The binder covers a helical surface of a DUF465 domain-containing protein from an Acidobacteriota bacterium, where hydrophobic side chains lie among glutamates, glutamines and lysines. The binder is a 125-residue nanobody. All the structures and binding effects here come from computational prediction, not from bench experiments.

Target sequence: MAMSVLIGETEAREQLMASNEEFRRLAAEHQVYAEQLEKLTHRSHLSEEEKLQEITLKKKKLMLKDQMYSIVQRHRRQAEVQSR

Starting nanobody: QVQLQESGGGLVQPGGSLRLSCAASGFSISRYTMGWFRQAPGKEREFVAASDYGDSDANYADSVKGRFTISTDNAKNTVYLQMNSLNSGDTAVYYCAALNIILSRGRIRGFDLYWGQGTQVTVSS

Residues are numbered sequentially along each chain, not by an antibody scheme. At the start, CDR3 lies across target residues from Glu29 to Lys60, the framework meets target Glu48, Lys51, Leu52 and Ile55, and CDR2 reaches target Ile55 and Lys59. In CDR1, Thr33 hydrogen-bonds to target Thr56. Every substitution is in the nanobody, and each mutant is compared with the parent, meaning the best design up to that point.

## Mutant 1: position 53

The CDR2 substitution p.Tyr53Arg is predicted to be harmless. Neither tyrosine nor arginine holds a steady contact with the target, which probably explains the tolerance. New contacts elsewhere, including a backbone hydrogen bond between binder Asp57 and target Lys59, bring no net benefit, and the parent stays.

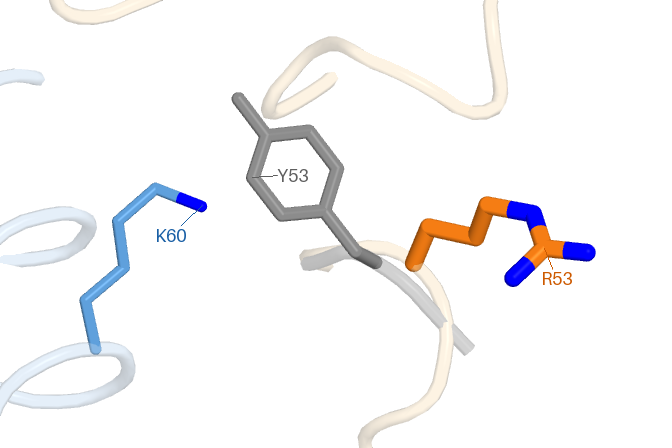
Close-up of p.Tyr53Arg near target Lys60, with the old side chain in gray, the new one in orange and target residues in blue. Here and below, any dashes link polar atoms that lie close in one sampled model; the description keeps to bonds found in a majority of the models.

## Mutant 2: position 97

At the base of CDR3, p.Ala97Ile is predicted to bind more weakly. Alanine only grazes target Leu52, while isoleucine rests against it, but framework Trp115 loses target Glu48. The branched side chain may crowd its neighbours, so Ala97 stays.

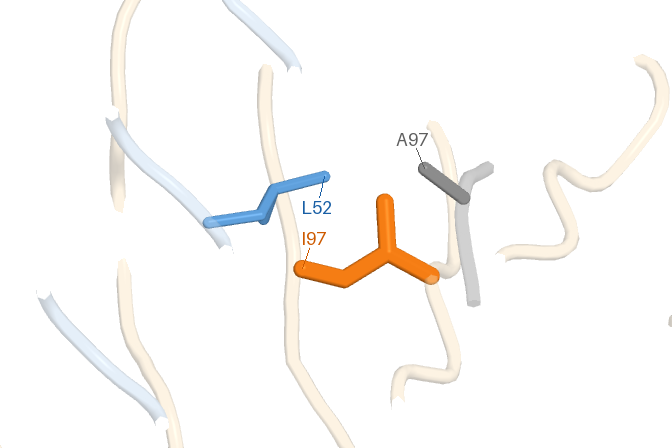
Close-up of p.Ala97Ile with target Leu52.

## Mutant 3: position 111

With p.Phe111Leu in CDR3, predicted binding is essentially unchanged. Leucine meets target Gln53 as phenylalanine does, suggesting that the ring is dispensable. Binder Tyr53 picks up target Leu62 and Met63, while binder Ile101 lets go of target Tyr33. The substitution is not kept.

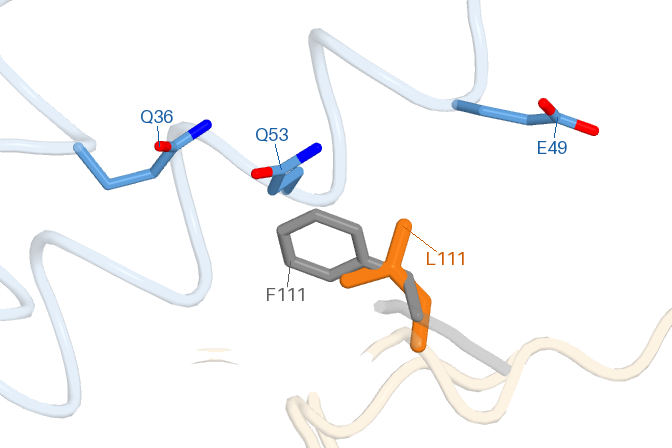
Close-up of p.Phe111Leu with target Gln36, Glu49 and Gln53.

## Mutant 4: position 53

Removing a hydroxyl with p.Tyr53Phe is predicted to be neutral. Unlike the tyrosine, the new ring settles against target Lys59 and Leu62, but binder Asp52 loses its contact with that lysine. One contact may simply be replacing another, and Tyr53 remains.

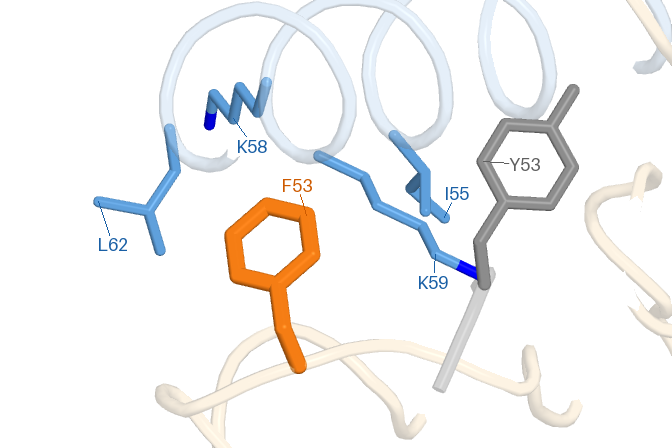
Close-up of p.Tyr53Phe with target Ile55, Lys58, Lys59 and Leu62, the old binder laid onto the new pose.

## Mutant 5: position 108

The CDR3 substitution p.Ile108Gly gives a large predicted loss. Isoleucine lies against target Val32, Tyr33 and Gln36, whereas the mutant cannot be placed on the target with confidence. Glycine removes the side chain and frees the backbone, and either effect could unsettle the loop. Ile108 stays.

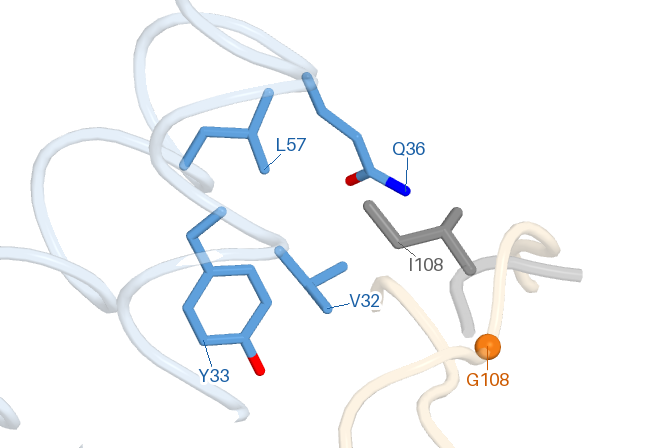
Close-up of p.Ile108Gly with target Val32, Tyr33, Gln36 and Leu57.

## Mutant 6: position 113

Near the end of CDR3, p.Leu113Phe is predicted to bind more tightly. Leucine reaches only target Glu49, while phenylalanine also meets target Leu52. Covering more of that hydrophobic side chain plausibly outweighs the loss of the salt bridge between framework Arg45 and target Glu48. This mutant becomes the parent.

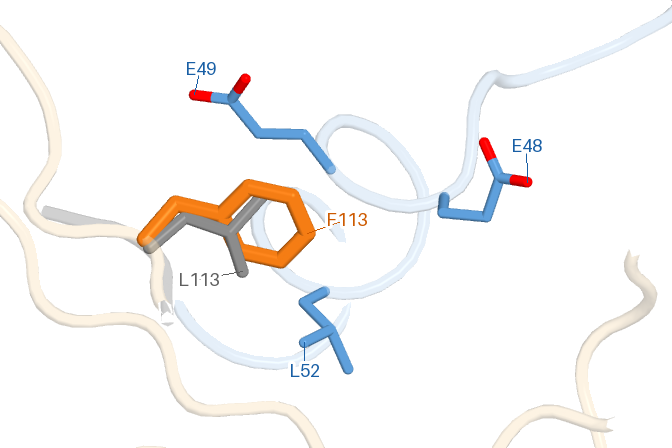
Close-up of p.Leu113Phe with target Glu48, Glu49 and Leu52.

## Mutant 7: positions 52 and 100

Together, p.Asp52Phe in CDR2 and p.Asn100Ser in CDR3 give a predicted gain. In this parent, Asp52 only brushes target Lys59, whereas phenylalanine spreads across target Thr56, Lys59, Lys60 and Met63. Lysine's long hydrocarbon stem makes a reasonable partner for a ring. Binder Asp57 also gains a salt bridge and a backbone hydrogen bond with target Lys59.

At position 100, asparagine's faint contact with target Lys60 gives way to a serine with no steady partner. The substitutions arrive together, so neither can take the credit alone. Both enter the parent.

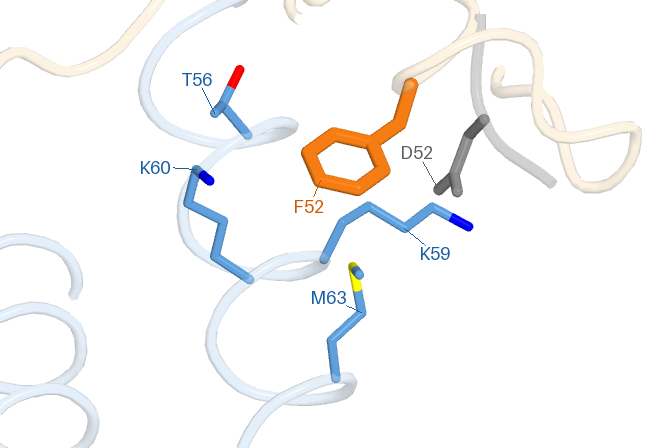
Close-up of p.Asp52Phe with target Thr56, Lys59, Lys60 and Met63, the old binder laid onto the new pose.

## Mutant 8: position 33

In CDR1, p.Thr33Tyr is predicted to be very harmful. The parent's threonine hydrogen-bonds to target Thr56, and with tyrosine there is no reliable model of the complex. A long aromatic side chain probably cannot fit where a short polar one meets the helix. Thr33 is retained.

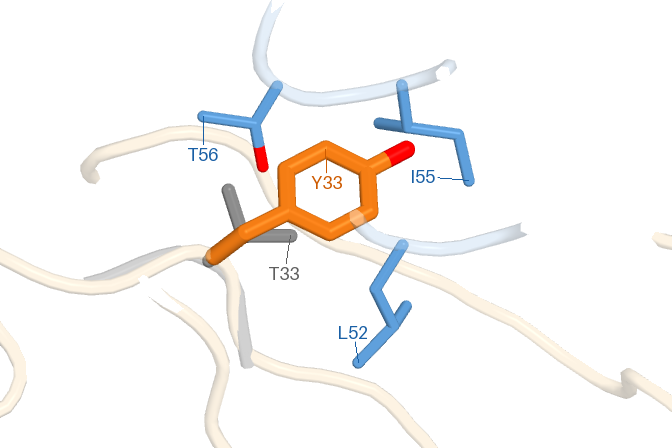
Close-up of p.Thr33Tyr with target Leu52, Ile55 and Thr56, the mutant laid onto the parent's pose.

## Mutant 9: positions 57 and 99

Combining p.Asp57Ser in CDR2 with p.Leu99Ile in CDR3 produces a large predicted loss. Serine still hydrogen-bonds to target Lys59 but cannot form the salt bridge, although binder Asp55 makes one instead. Isoleucine keeps target Leu52 and Gln53 but misses target Thr56, which binder Phe52 also loses.

Poorer coverage of that threonine is one possible cause, and the missing Asp57 charge is another. This mutant cannot separate them, and both substitutions are dropped.

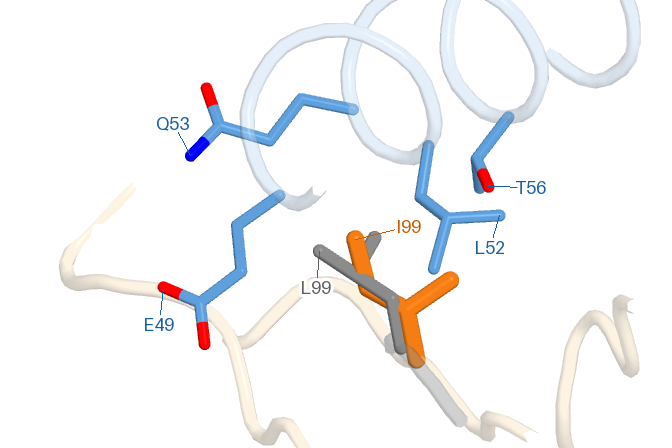
Close-up of p.Leu99Ile with target Glu49, Leu52, Gln53 and Thr56.

## Mutant 10: position 108

The substitution p.Ile108Gln leaves predicted binding about level. Glutamine keeps the contact with target Gln36 but gives up target Val32 and Tyr33. Nearby, target Leu57 passes from binder Ile101 to Phe111. Set beside the glycine result, this suggests that the position needs a side chain but not necessarily a hydrophobic one. The parent is unchanged.

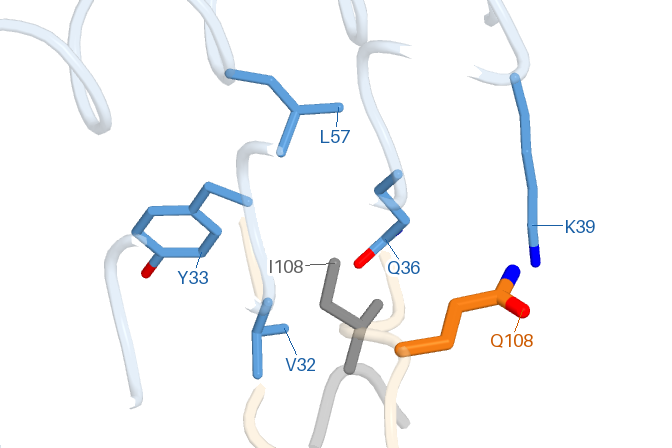
Close-up of p.Ile108Gln with target Val32, Tyr33, Gln36, Lys39 and Leu57.

## Mutant 11: positions 59 and 108

The pair p.Asn59Trp and p.Ile108Gly is predicted to bind much more weakly. In CDR2, tryptophan touches target Ile55 just as asparagine does. Glycine makes no steady contact, and although binder Arg109 reaches target Gln36, Ile101 loses target Leu57 and Leu103 loses target Glu29.

Glycine is the likelier cause, given mutant 5, but the tryptophan's own effect is unknown. Neither is carried forward.

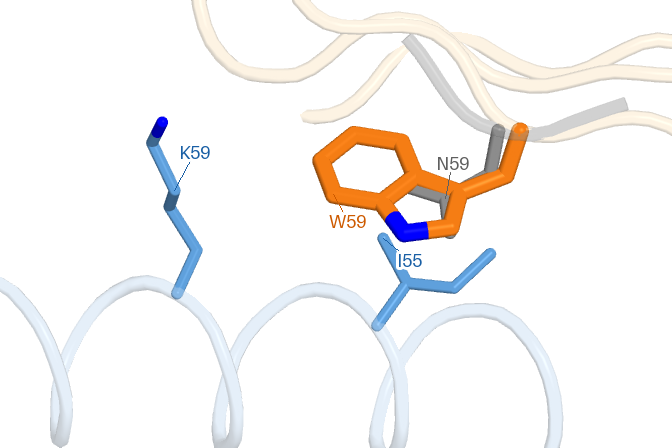
Close-up of p.Asn59Trp with target Ile55 and Lys59.

## Mutant 12: position 97

With p.Ala97Val comes a predicted loss. Valine makes fuller contact with target Leu52 than alanine does, but the framework contacts rearrange: Arg45 loses target Glu48, and Phe47 loses target Lys51 while gaining a backbone hydrogen bond with that glutamate. As with isoleucine, added bulk seems to disturb the surrounding fit. Alanine stays.

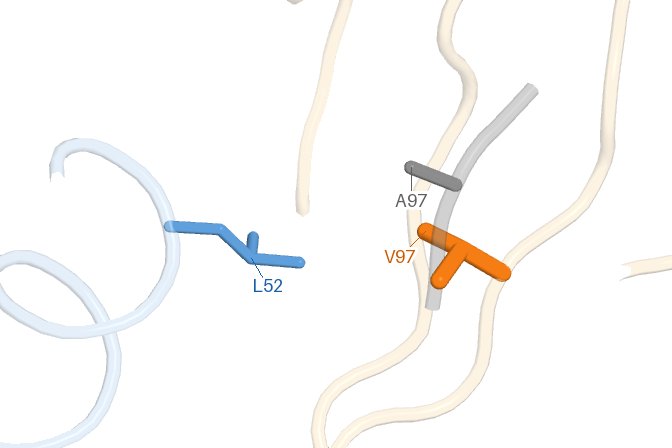
Close-up of p.Ala97Val with target Leu52.

## Mutant 13: positions 52 and 113

Reverting with p.Phe52Asp and p.Phe113Leu is predicted to be harmful. Aspartate just grazes target Lys59, leaving the rest of the ring's patch, and leucine no longer reaches target Leu52. Binder Asp57 loses its bonds to target Lys59, while the salt bridge between binder Arg45 and target Glu48 returns.

Ser100 is still present, so it does not sustain the parent's predicted advantage alone. The parent keeps both phenylalanines.

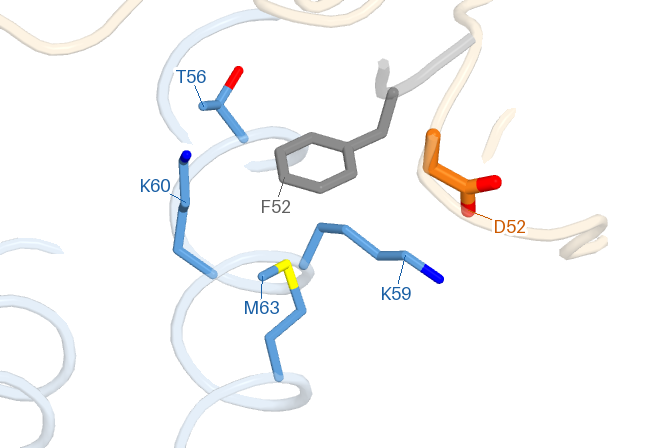
Close-up of p.Phe52Asp with target Thr56, Lys59, Lys60 and Met63.

## Mutant 14: position 101

In CDR3, p.Ile101Met is predicted to be harmless. Methionine holds on to target Tyr33 and Lys60 but lacks isoleucine's contacts with target Thr56 and Leu57. The contacts do not explain why this costs so little, though a flexible hydrophobic chain may be an adequate stand-in. Ile101 remains.

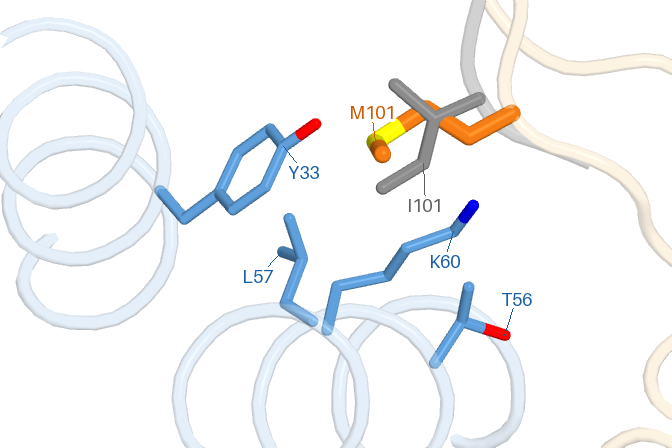
Close-up of p.Ile101Met with target Tyr33, Thr56, Leu57 and Lys60.

## Mutant 15: position 113

On its own, p.Phe113Leu is predicted to bind more weakly. Leucine keeps target Glu49 but falls short of target Leu52, and binder Asp57 loses its backbone hydrogen bond with target Lys59. This mirrors mutant 6 in a different background and supports the ring's value here. Phe113 stays.

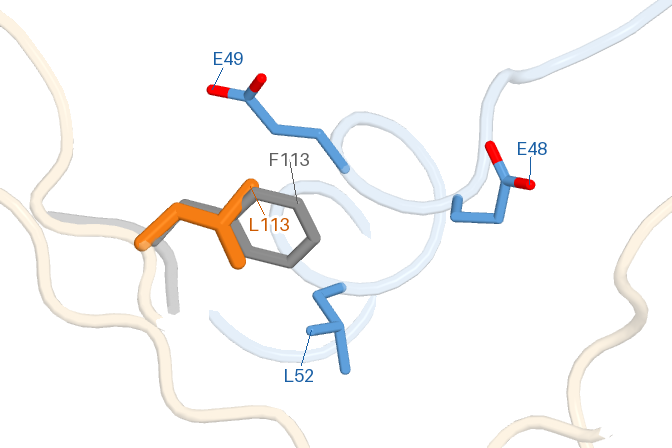
Close-up of p.Phe113Leu with target Glu48, Glu49 and Leu52.

## Mutant 16: position 103

The CDR3 substitution p.Leu103Phe is predicted to be helpful. Phenylalanine preserves leucine's contacts with target Glu29 and Tyr33 and extends to target Val32, with no other contacts changing. The broader ring probably covers this partly hydrophobic end of the site better. This mutant becomes the parent.

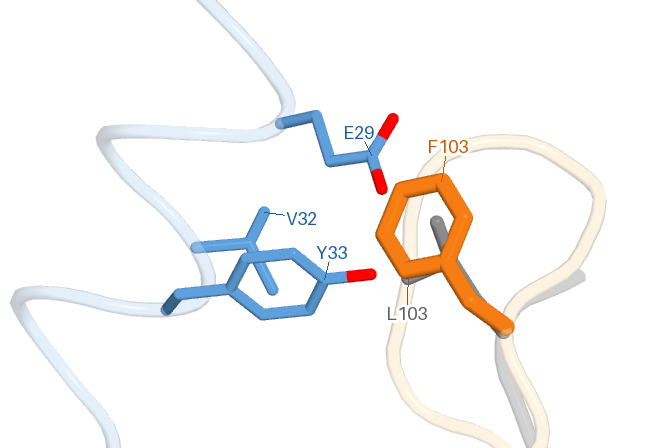
Close-up of p.Leu103Phe with target Glu29, Val32 and Tyr33.

## Mutant 17: position 111

In this background, p.Phe111Leu makes no appreciable predicted difference. Leucine retains target Gln53 and adds target Glu49, while binder Ile101 again loses target Tyr33. As in mutant 3, either hydrophobic side chain seems to serve, and the parent keeps phenylalanine.

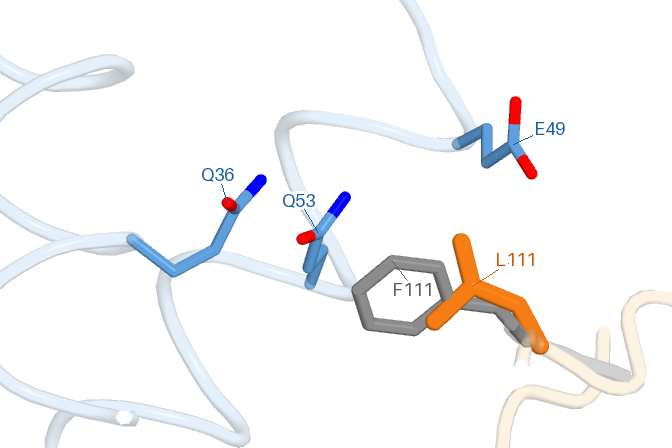
Close-up of p.Phe111Leu with target Gln36, Glu49 and Gln53.

## Mutant 18: position 52

The substitution p.Phe52Ser is predicted to be neutral. Serine touches only target Lys59, but neighbouring binder Tyr53 trades its hydrogen bond to target Lys60 for side-chain packing against target Lys59, Lys60 and Met63. The tyrosine appears to take over much of the ring's job.

A phenylalanine at 52 therefore looks optional, and the predicted gain in mutant 7 could owe something to removing aspartate or adding Ser100. The parent stands.

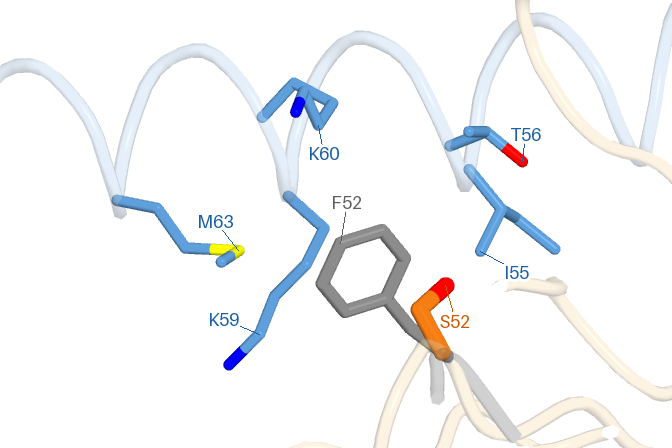
Close-up of p.Phe52Ser with target Ile55, Thr56, Lys59, Lys60 and Met63.

## The resulting design

The best design overall is mutant 16, carrying p.Asp52Phe, p.Asn100Ser, p.Leu103Phe and p.Leu113Phe. It is predicted to bind much more tightly than the starting nanobody, with a confidently modelled interface.

Final sequence: QVQLQESGGGLVQPGGSLRLSCAASGFSISRYTMGWFRQAPGKEREFVAASFYGDSDANYADSVKGRFTISTDNAKNTVYLQMNSLNSGDTAVYYCAALSIIFSRGRIRGFDFYWGQGTQVTVSS

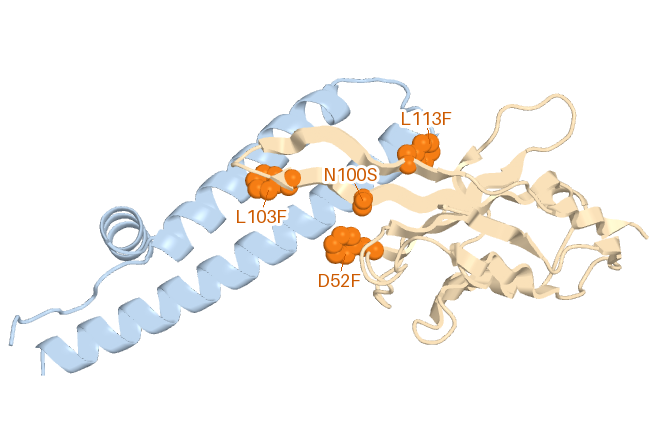
The whole final complex, with the target in pale blue, the binder in pale orange and the side chains that differ from the start as orange spheres.

## What this target wants

The predictions favor broad hydrophobic coverage from CDR3. The clearest preferences are phenylalanine at binder position 113, reaching target Leu52, and at 103, spanning target Glu29, Val32 and Tyr33. Between them, binder Leu99 and Ile101 cover target Thr56 and its neighbours. Methionine is tolerated at 101, leucine at 111 and glutamine at 108.

Around target Lys59, Lys60 and Met63, the models are compatible with a ring from either binder position 52 or 53. They favor keeping binder Thr33 for its hydrogen bond to target Thr56. Retaining binder Asp57 and Leu99 is prudent, although they were only changed together. Framework Phe37, Arg45, Phe47 and Trp115 cover target Glu48, Lys51, Leu52 and Ile55, but were never varied.

The predictions argue against glycine at binder position 108, tyrosine at 33, and valine or isoleucine in place of Ala97. Extra bulk is favored where it reaches more of the target while leaving the surrounding fit largely intact.